# Fitting a minibinder to a Nocardia YCII-related protein

The surface we are looking at is a stretch of beta sheet, with aromatic and aliphatic side chains in the middle and charged loops around the rim. It belongs to our target, a YCII-related domain-containing protein from Nocardia. A 64-residue minibinder covered it with two helices and a strand.

Target sequence: MTIAVVETEWAQWHSRYTNLLHSGHREHDPIAQHDLGEAPEQLPGLPGTWWVVGGRVFIAAKPGDRLDHDGDRIAGIEIIDPVDGAPGLILRHENRALEVLRKGERTTIRVHAPIVVRTT

Starting binder: SRATRDFLRSWIDDMHREGKPLVLRVREGGELTETTVENDPDLVFRLFIDWLKSVGFKDPEDQR

Predicted complex (target, then binder):
Amino acid sequence: MTIAVVETEWAQWHSRYTNLLHSGHREHDPIAQHDLGEAPEQLPGLPGTWWVVGGRVFIAAKPGDRLDHDGDRIAGIEIIDPVDGAPGLILRHENRALEVLRKGERTTIRVHAPIVVRTT
Amino acid sequence: SRATRDFLRSWIDDMHREGKPLVLRVREGGELTETTVENDPDLVFRLFIDWLKSVGFKDPEDQR
């Protein structure tokens, strides 16, 4: 059994964004959007170095960059394989969601603002 | 493509110069594969380039 009785902070955070982004055509507008190419580049406002080979997204990052995938801090070169036309994969940079989308030969990073949650 | 090769060369050399472990982490489809690599930056570079070629990278050194 791979899931503990108590859901992780990452899982709760990820579920929140997944629900928001899957709410149909009236999704939140991203605060930034970047198209990735085969040449490594630094994306404005984001840490790390990003590029695409064969539809796969490569990220070279250090722990101090605070990029997370699946609850793990990226430290080195992370490879992400987005499924064409599927809902985007979600990364986290500090408190922002990064949506990794593949549509055909185009790979895009959408940056989303933090979700404002009212505490009761 | 040459830019990608040069970036990887520089990244690996920088990690080695800083005395940091040369560890290759590959995460595909949510699955993490972590390969412990030798403390030999030339070997690490060769292994990563070979892996990249298996997924469609065209190494400019192979096209001379």

Every structure and outcome here was computed, and none was checked at the bench. Each round was compared with the working design, the best variant up to that point. Target residues are always called such, and all others are the binder's.

## 1. F7→S/V26→F/V55→F

We begin with F7→S/V26→F/V55→F, and computed binding went down. F7, on the first helix, had nestled among target P40, T49, W51 and A60, while V26 met target I79 and V55 met target R56. The variant could not be placed reliably. Serine probably left a hydrophobic patch uncovered, though either new phenylalanine might also have crowded the interface.

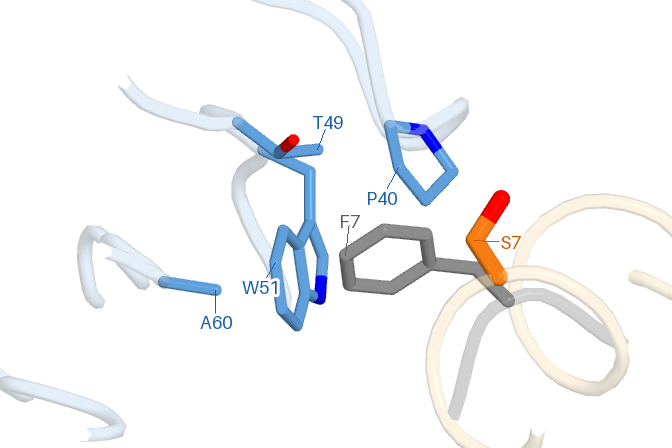
F7→S beside target P40, T49, W51 and A60, with the old side chain gray, the new one orange and target residues blue. Dashes in these pictures mark polar contacts in a single prediction; the text counts only contacts that most of the models share.

## 2. L8→D/E18→V/R27→L

L8→D/E18→V/R27→L brought a large predicted loss. L8 had leaned on target W51, E18 had grazed target K62, and R27, on the strand, had formed a salt bridge with target D70. No trustworthy arrangement emerged. Burying aspartate against a tryptophan was plausibly costly, but the three effects could not be separated.

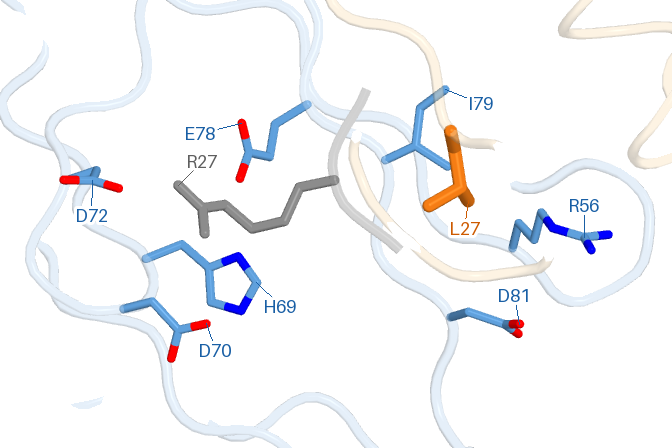
R27→L, overlaid on the earlier design's pose, near target H69, D70 and I79.

## 3. L52→M

With L52→M, on the second helix, predicted affinity increased. Leucine had touched target F58; methionine kept that contact and reached target W51 too. Its flexible chain may have fitted better between the two rings. This became the working design.

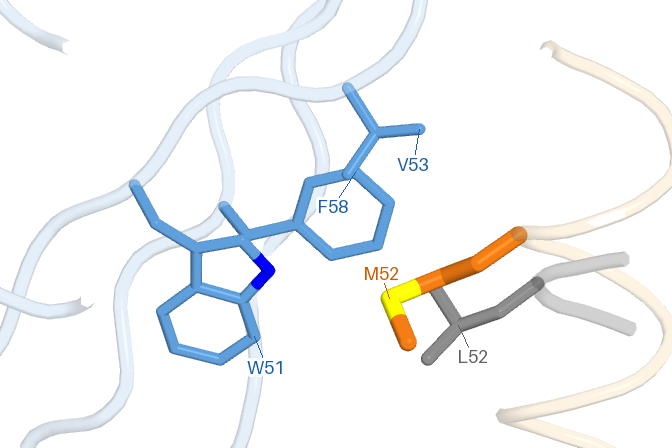
L52→M with target W51, V53 and F58.

## 4. F57→W

F57→W left computed binding about level. This loop residue had rested against target V53, and the larger ring also reached target E38. The extra reach brought no evident benefit, so phenylalanine stayed.

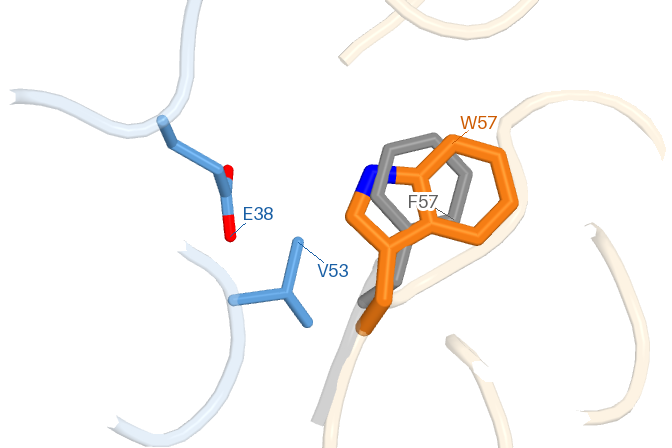
F57→W near target E38 and V53.

## 5. F48→W

F48→W, on the second helix, made little difference to predicted affinity. Where phenylalanine had touched target I77, tryptophan spanned target F58, I77 and I79. Meanwhile L8 parted from target W51, perhaps offsetting the broader coverage. The mutation was set aside.

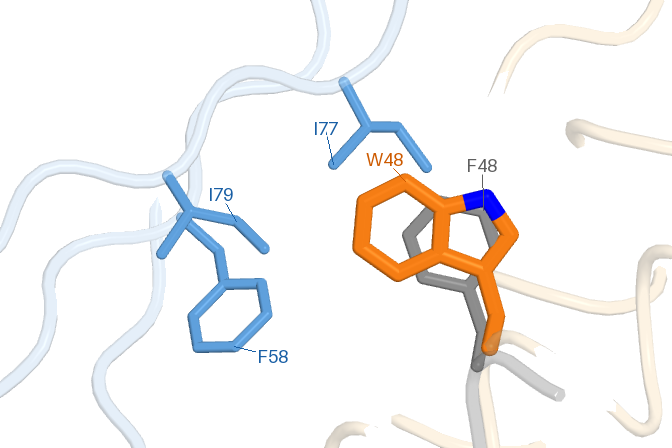
F48→W with target F58, I77 and I79.

## 6. T4→R/R27→V

T4→R/R27→V was predicted to impair binding. T4, on the first helix, had hydrogen-bonded to the backbone of target E38 and touched target W51, while R27 had lain against target H69 and D70. Valine could not form arginine's salt bridge, but the variant's placement was too uncertain to show what mattered.

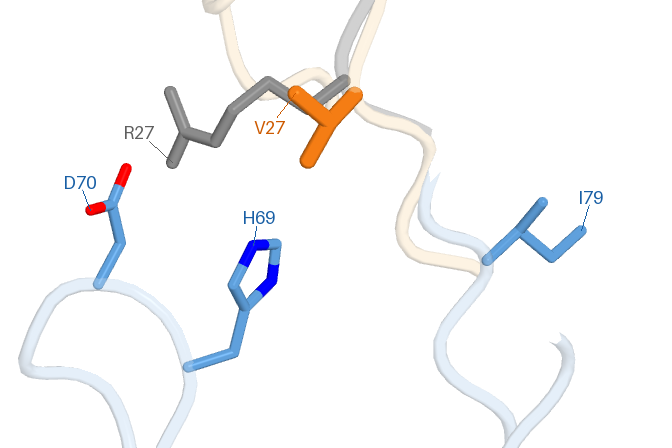
R27→V near target H69, D70 and I79.

## 7. W11→F/F48→V/V55→A

Computed binding went up with W11→F/F48→V/V55→A. On the first helix, F11 kept tryptophan's neighbours, target A60, A61, K62, G76 and I77. V48 touched target F58 as well as I77, and A55 stayed against target V53 and R56.

Elsewhere, V23 gained a backbone hydrogen bond with target A75, T4 reached target P40, L8 shifted from target W51 to I77, and F57 drew away from target V53. Smaller side chains may have let the binder settle differently, though no single mutation could take the credit. All three were carried forward.

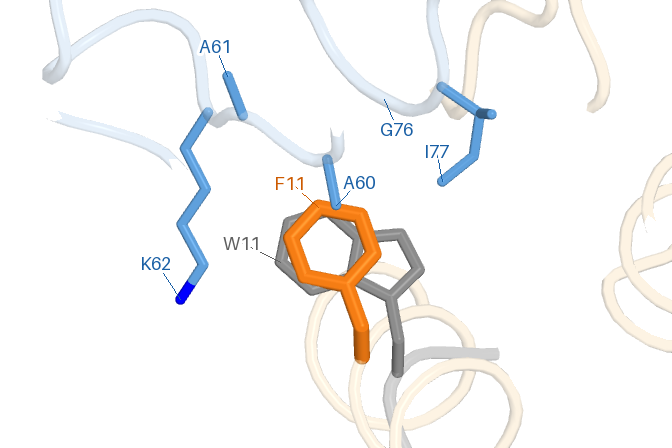
W11→F among target A60, A61, K62, G76 and I77.

## 8. W51→R/M52→Y

Under W51→R/M52→Y, predicted affinity decreased sharply. The binder's own W51, on the second helix, had covered target R56, F58 and I79. Arginine kept only the contact with target I79 and a backbone hydrogen bond to target R56. Y52 retained methionine's contact with target F58 and added target V53, while T4 lost its hydrogen bond. A positive charge beside the target's arginine, a bulky tyrosine, or both could have been responsible.

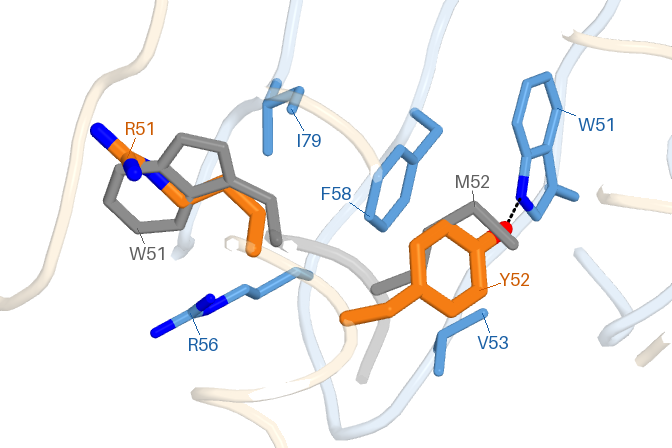
W51→R/M52→Y facing target W51, V53, R56, F58 and I79.

## 9. R27→E

R27→E reversed a charge, and computed binding held steady. The salt bridge with target D70 disappeared, but glutamate hydrogen-bonded to target H69, touched target I80 and preserved the backbone pairing with target I79. The salt bridge therefore seemed replaceable. The working design kept arginine.

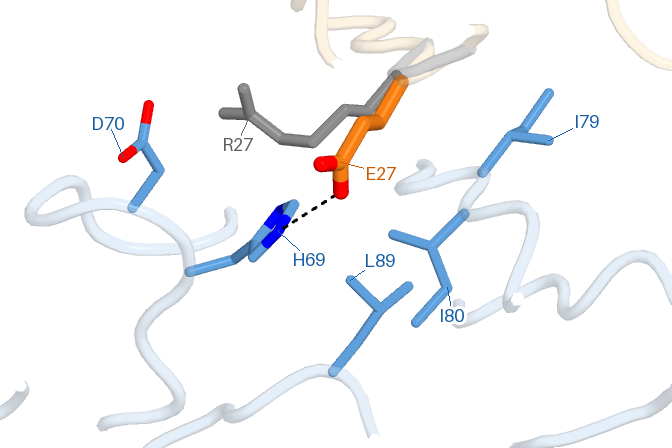
R27→E with target H69, D70, I79 and I80.

## 10. T4→I

T4→I gave neither a predicted gain nor a loss, and was not kept. Isoleucine gave up the hydrogen bond to target E38 but lay against that residue and still met target P40 and W51. Added packing may have made up for the missing bond.

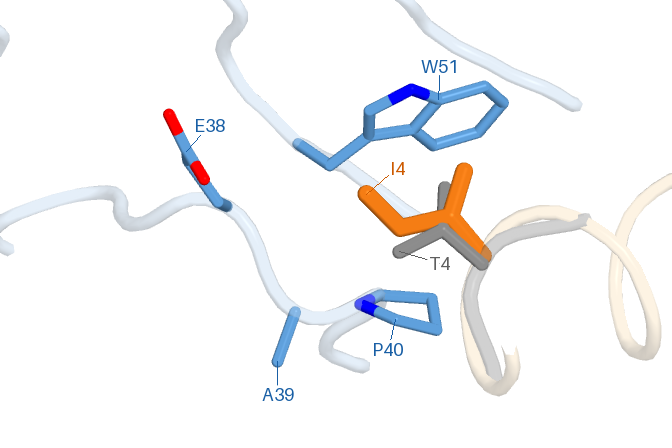
T4→I beside target E38, A39, P40 and W51.

## 11. A55→V

Restoring valine with A55→V left predicted affinity much the same. Both side chains touched target V53 and R56, although with valine the binder's W51 lost its contacts with target R56. Alanine stayed, but it seemed unlikely to explain round 7 by itself.

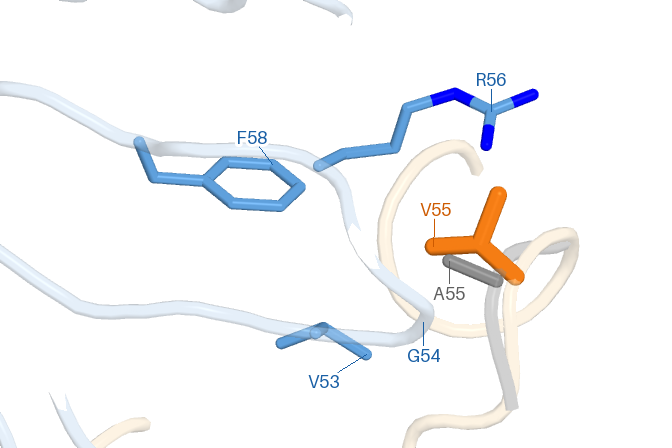
A55→V near target V53, G54, R56 and F58.

## 12. V48→Y

V48→Y produced a predicted loss. Valine had sat against target F58 and I77. Tyrosine hydrogen-bonded to the backbone of target I77 and reached target I79, but left target F58, and T4 and L8 lost contacts too. Since tryptophan had matched phenylalanine here, size alone was a doubtful explanation; accommodating the hydroxyl may have shifted the binder.

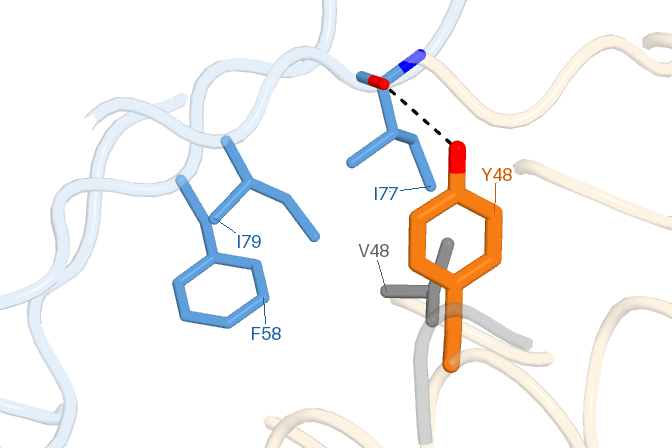
V48→Y with target F58, I77 and I79.

## 13. W51→Q

Computed binding hardly moved with W51→Q, so tryptophan remained. Glutamine still touched target F58 and I79 and hydrogen-bonded to target R56. An aromatic ring thus appeared optional, suggesting that round 8 involved more than its removal.

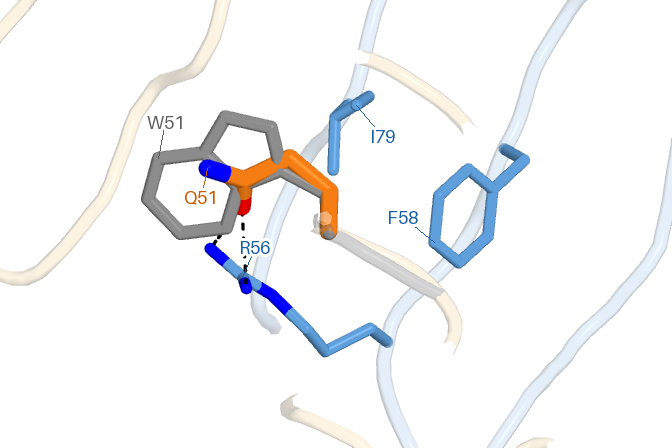
W51→Q beside target R56, F58 and I79.

## 14. L24→Y

L24→Y, on the strand, was predicted to leave binding essentially unchanged. Leucine had touched target I77 and I79, whereas tyrosine met only the latter. The contacts did not explain why this cost so little. Leucine was retained.

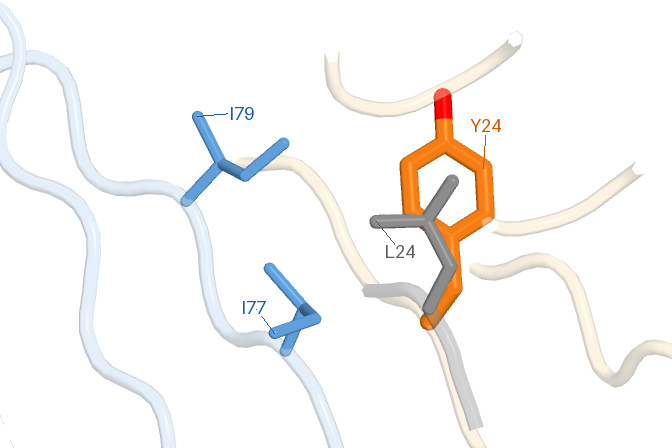
L24→Y near target I77 and I79.

## 15. F11→W/F57→W

F11→W/F57→W yielded a predicted gain, and both mutations entered the working design. W11 occupied phenylalanine's site, though without touching target K62, and W57 settled against target V53, which F57 had only brushed. L8 returned from target I77 to target W51, P21 met target P63, and E18 lost a salt bridge with target K62. F57→W alone had been neutral in round 4, so the benefit may have depended on W11, on the pair, or on the changed background.

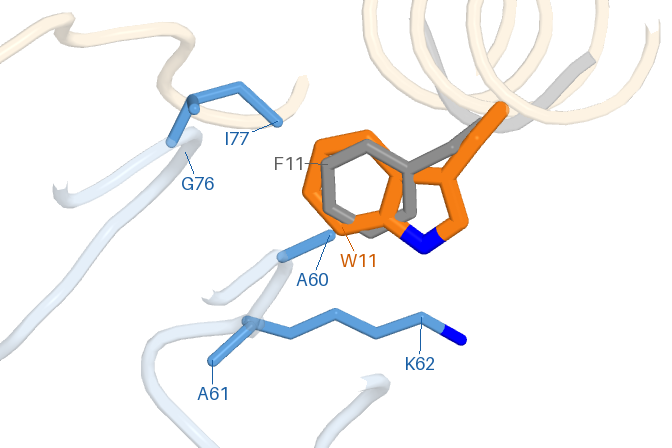
F11→W among target A60, A61, K62, G76 and I77.

## 16. R27→Y

R27→Y was predicted to improve binding and was adopted. Arginine had touched target H69 and formed a salt bridge with target D70. Tyrosine lay against target H69, D70 and I80 and hydrogen-bonded to that same aspartate. Backbone pairing persisted with target I79, though not target D81, and E18 regained its salt bridge. Combining a broad ring with a polar tip probably suited this partly charged edge.

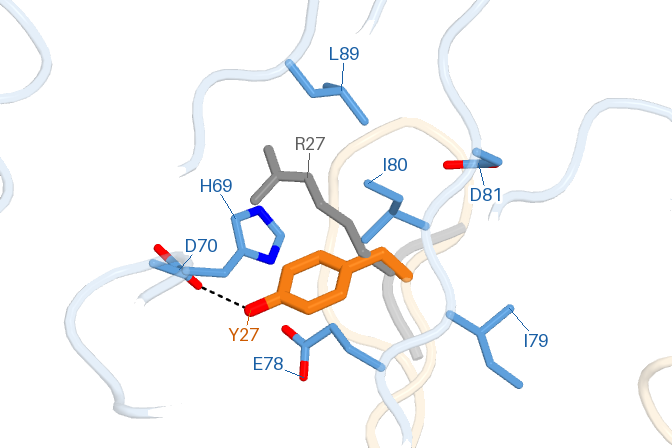
R27→Y with target H69, D70, I79, I80 and D81.

## 17. M52→L

M52→L left predicted affinity about where it was, and methionine stayed. Leucine now reached both target W51 and F58, just as methionine did, although T4 lost its hydrogen bond. Methionine's earlier advantage apparently depended on its surroundings.

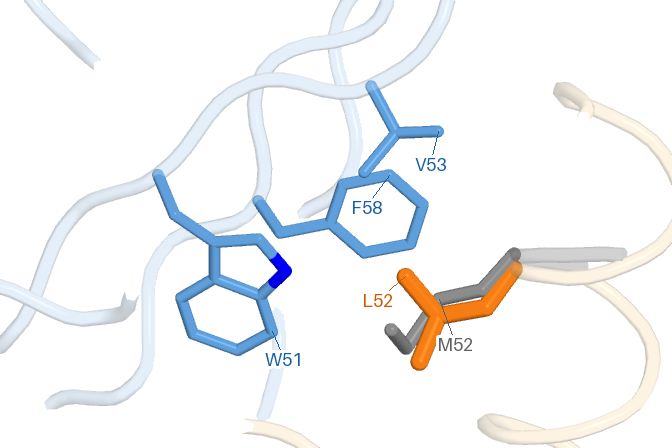
M52→L beside target W51, V53 and F58.

## What the predictions favored

The best design came from round 16. It carried R27→Y/F48→V/L52→M/V55→A/F57→W relative to the start, with far better computed binding and a confidently modelled interface.

Final binder: SRATRDFLRSWIDDMHREGKPLVLRVYEGGELTETTVENDPDLVFRLVIDWMKSAGWKDPEDQR

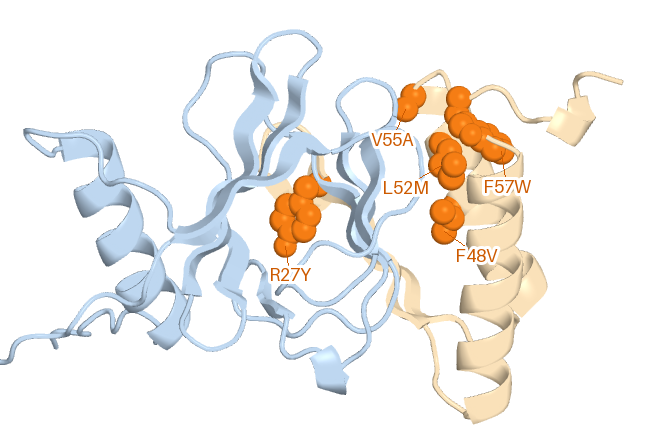
The whole final complex, with the target pale blue, the binder pale orange and side chains that differ from the start as orange spheres.

So what did this target want? The predictions favored a binder strand, V23 to Y27, pairing its backbone with target A75, I77 and I79. Around it, complementary charges met the rim: R25 with target D72 and E78, E28 with target R56, and E18 with target K62. At position 27, tyrosine outperformed the charged side chains.

Over the sheet, they favored hydrophobic cover. F7, L8 and W11 spanned the region from target P40 and W51 to target A60 and I77. Valine at 48 and methionine or leucine at 52 met target F58, while a small residue at 55 and tryptophan at 57 met target V53. Binder position 51 accepted tryptophan or glutamine, and position 4 threonine or isoleucine.

The clearest thing to avoid was tyrosine at 48, despite its new hydrogen bond. More tentatively, since these came in combinations, the predictions argued against serine at 7, aspartate at 8, arginine at 4 with valine at 27, and especially arginine at 51 with tyrosine at 52.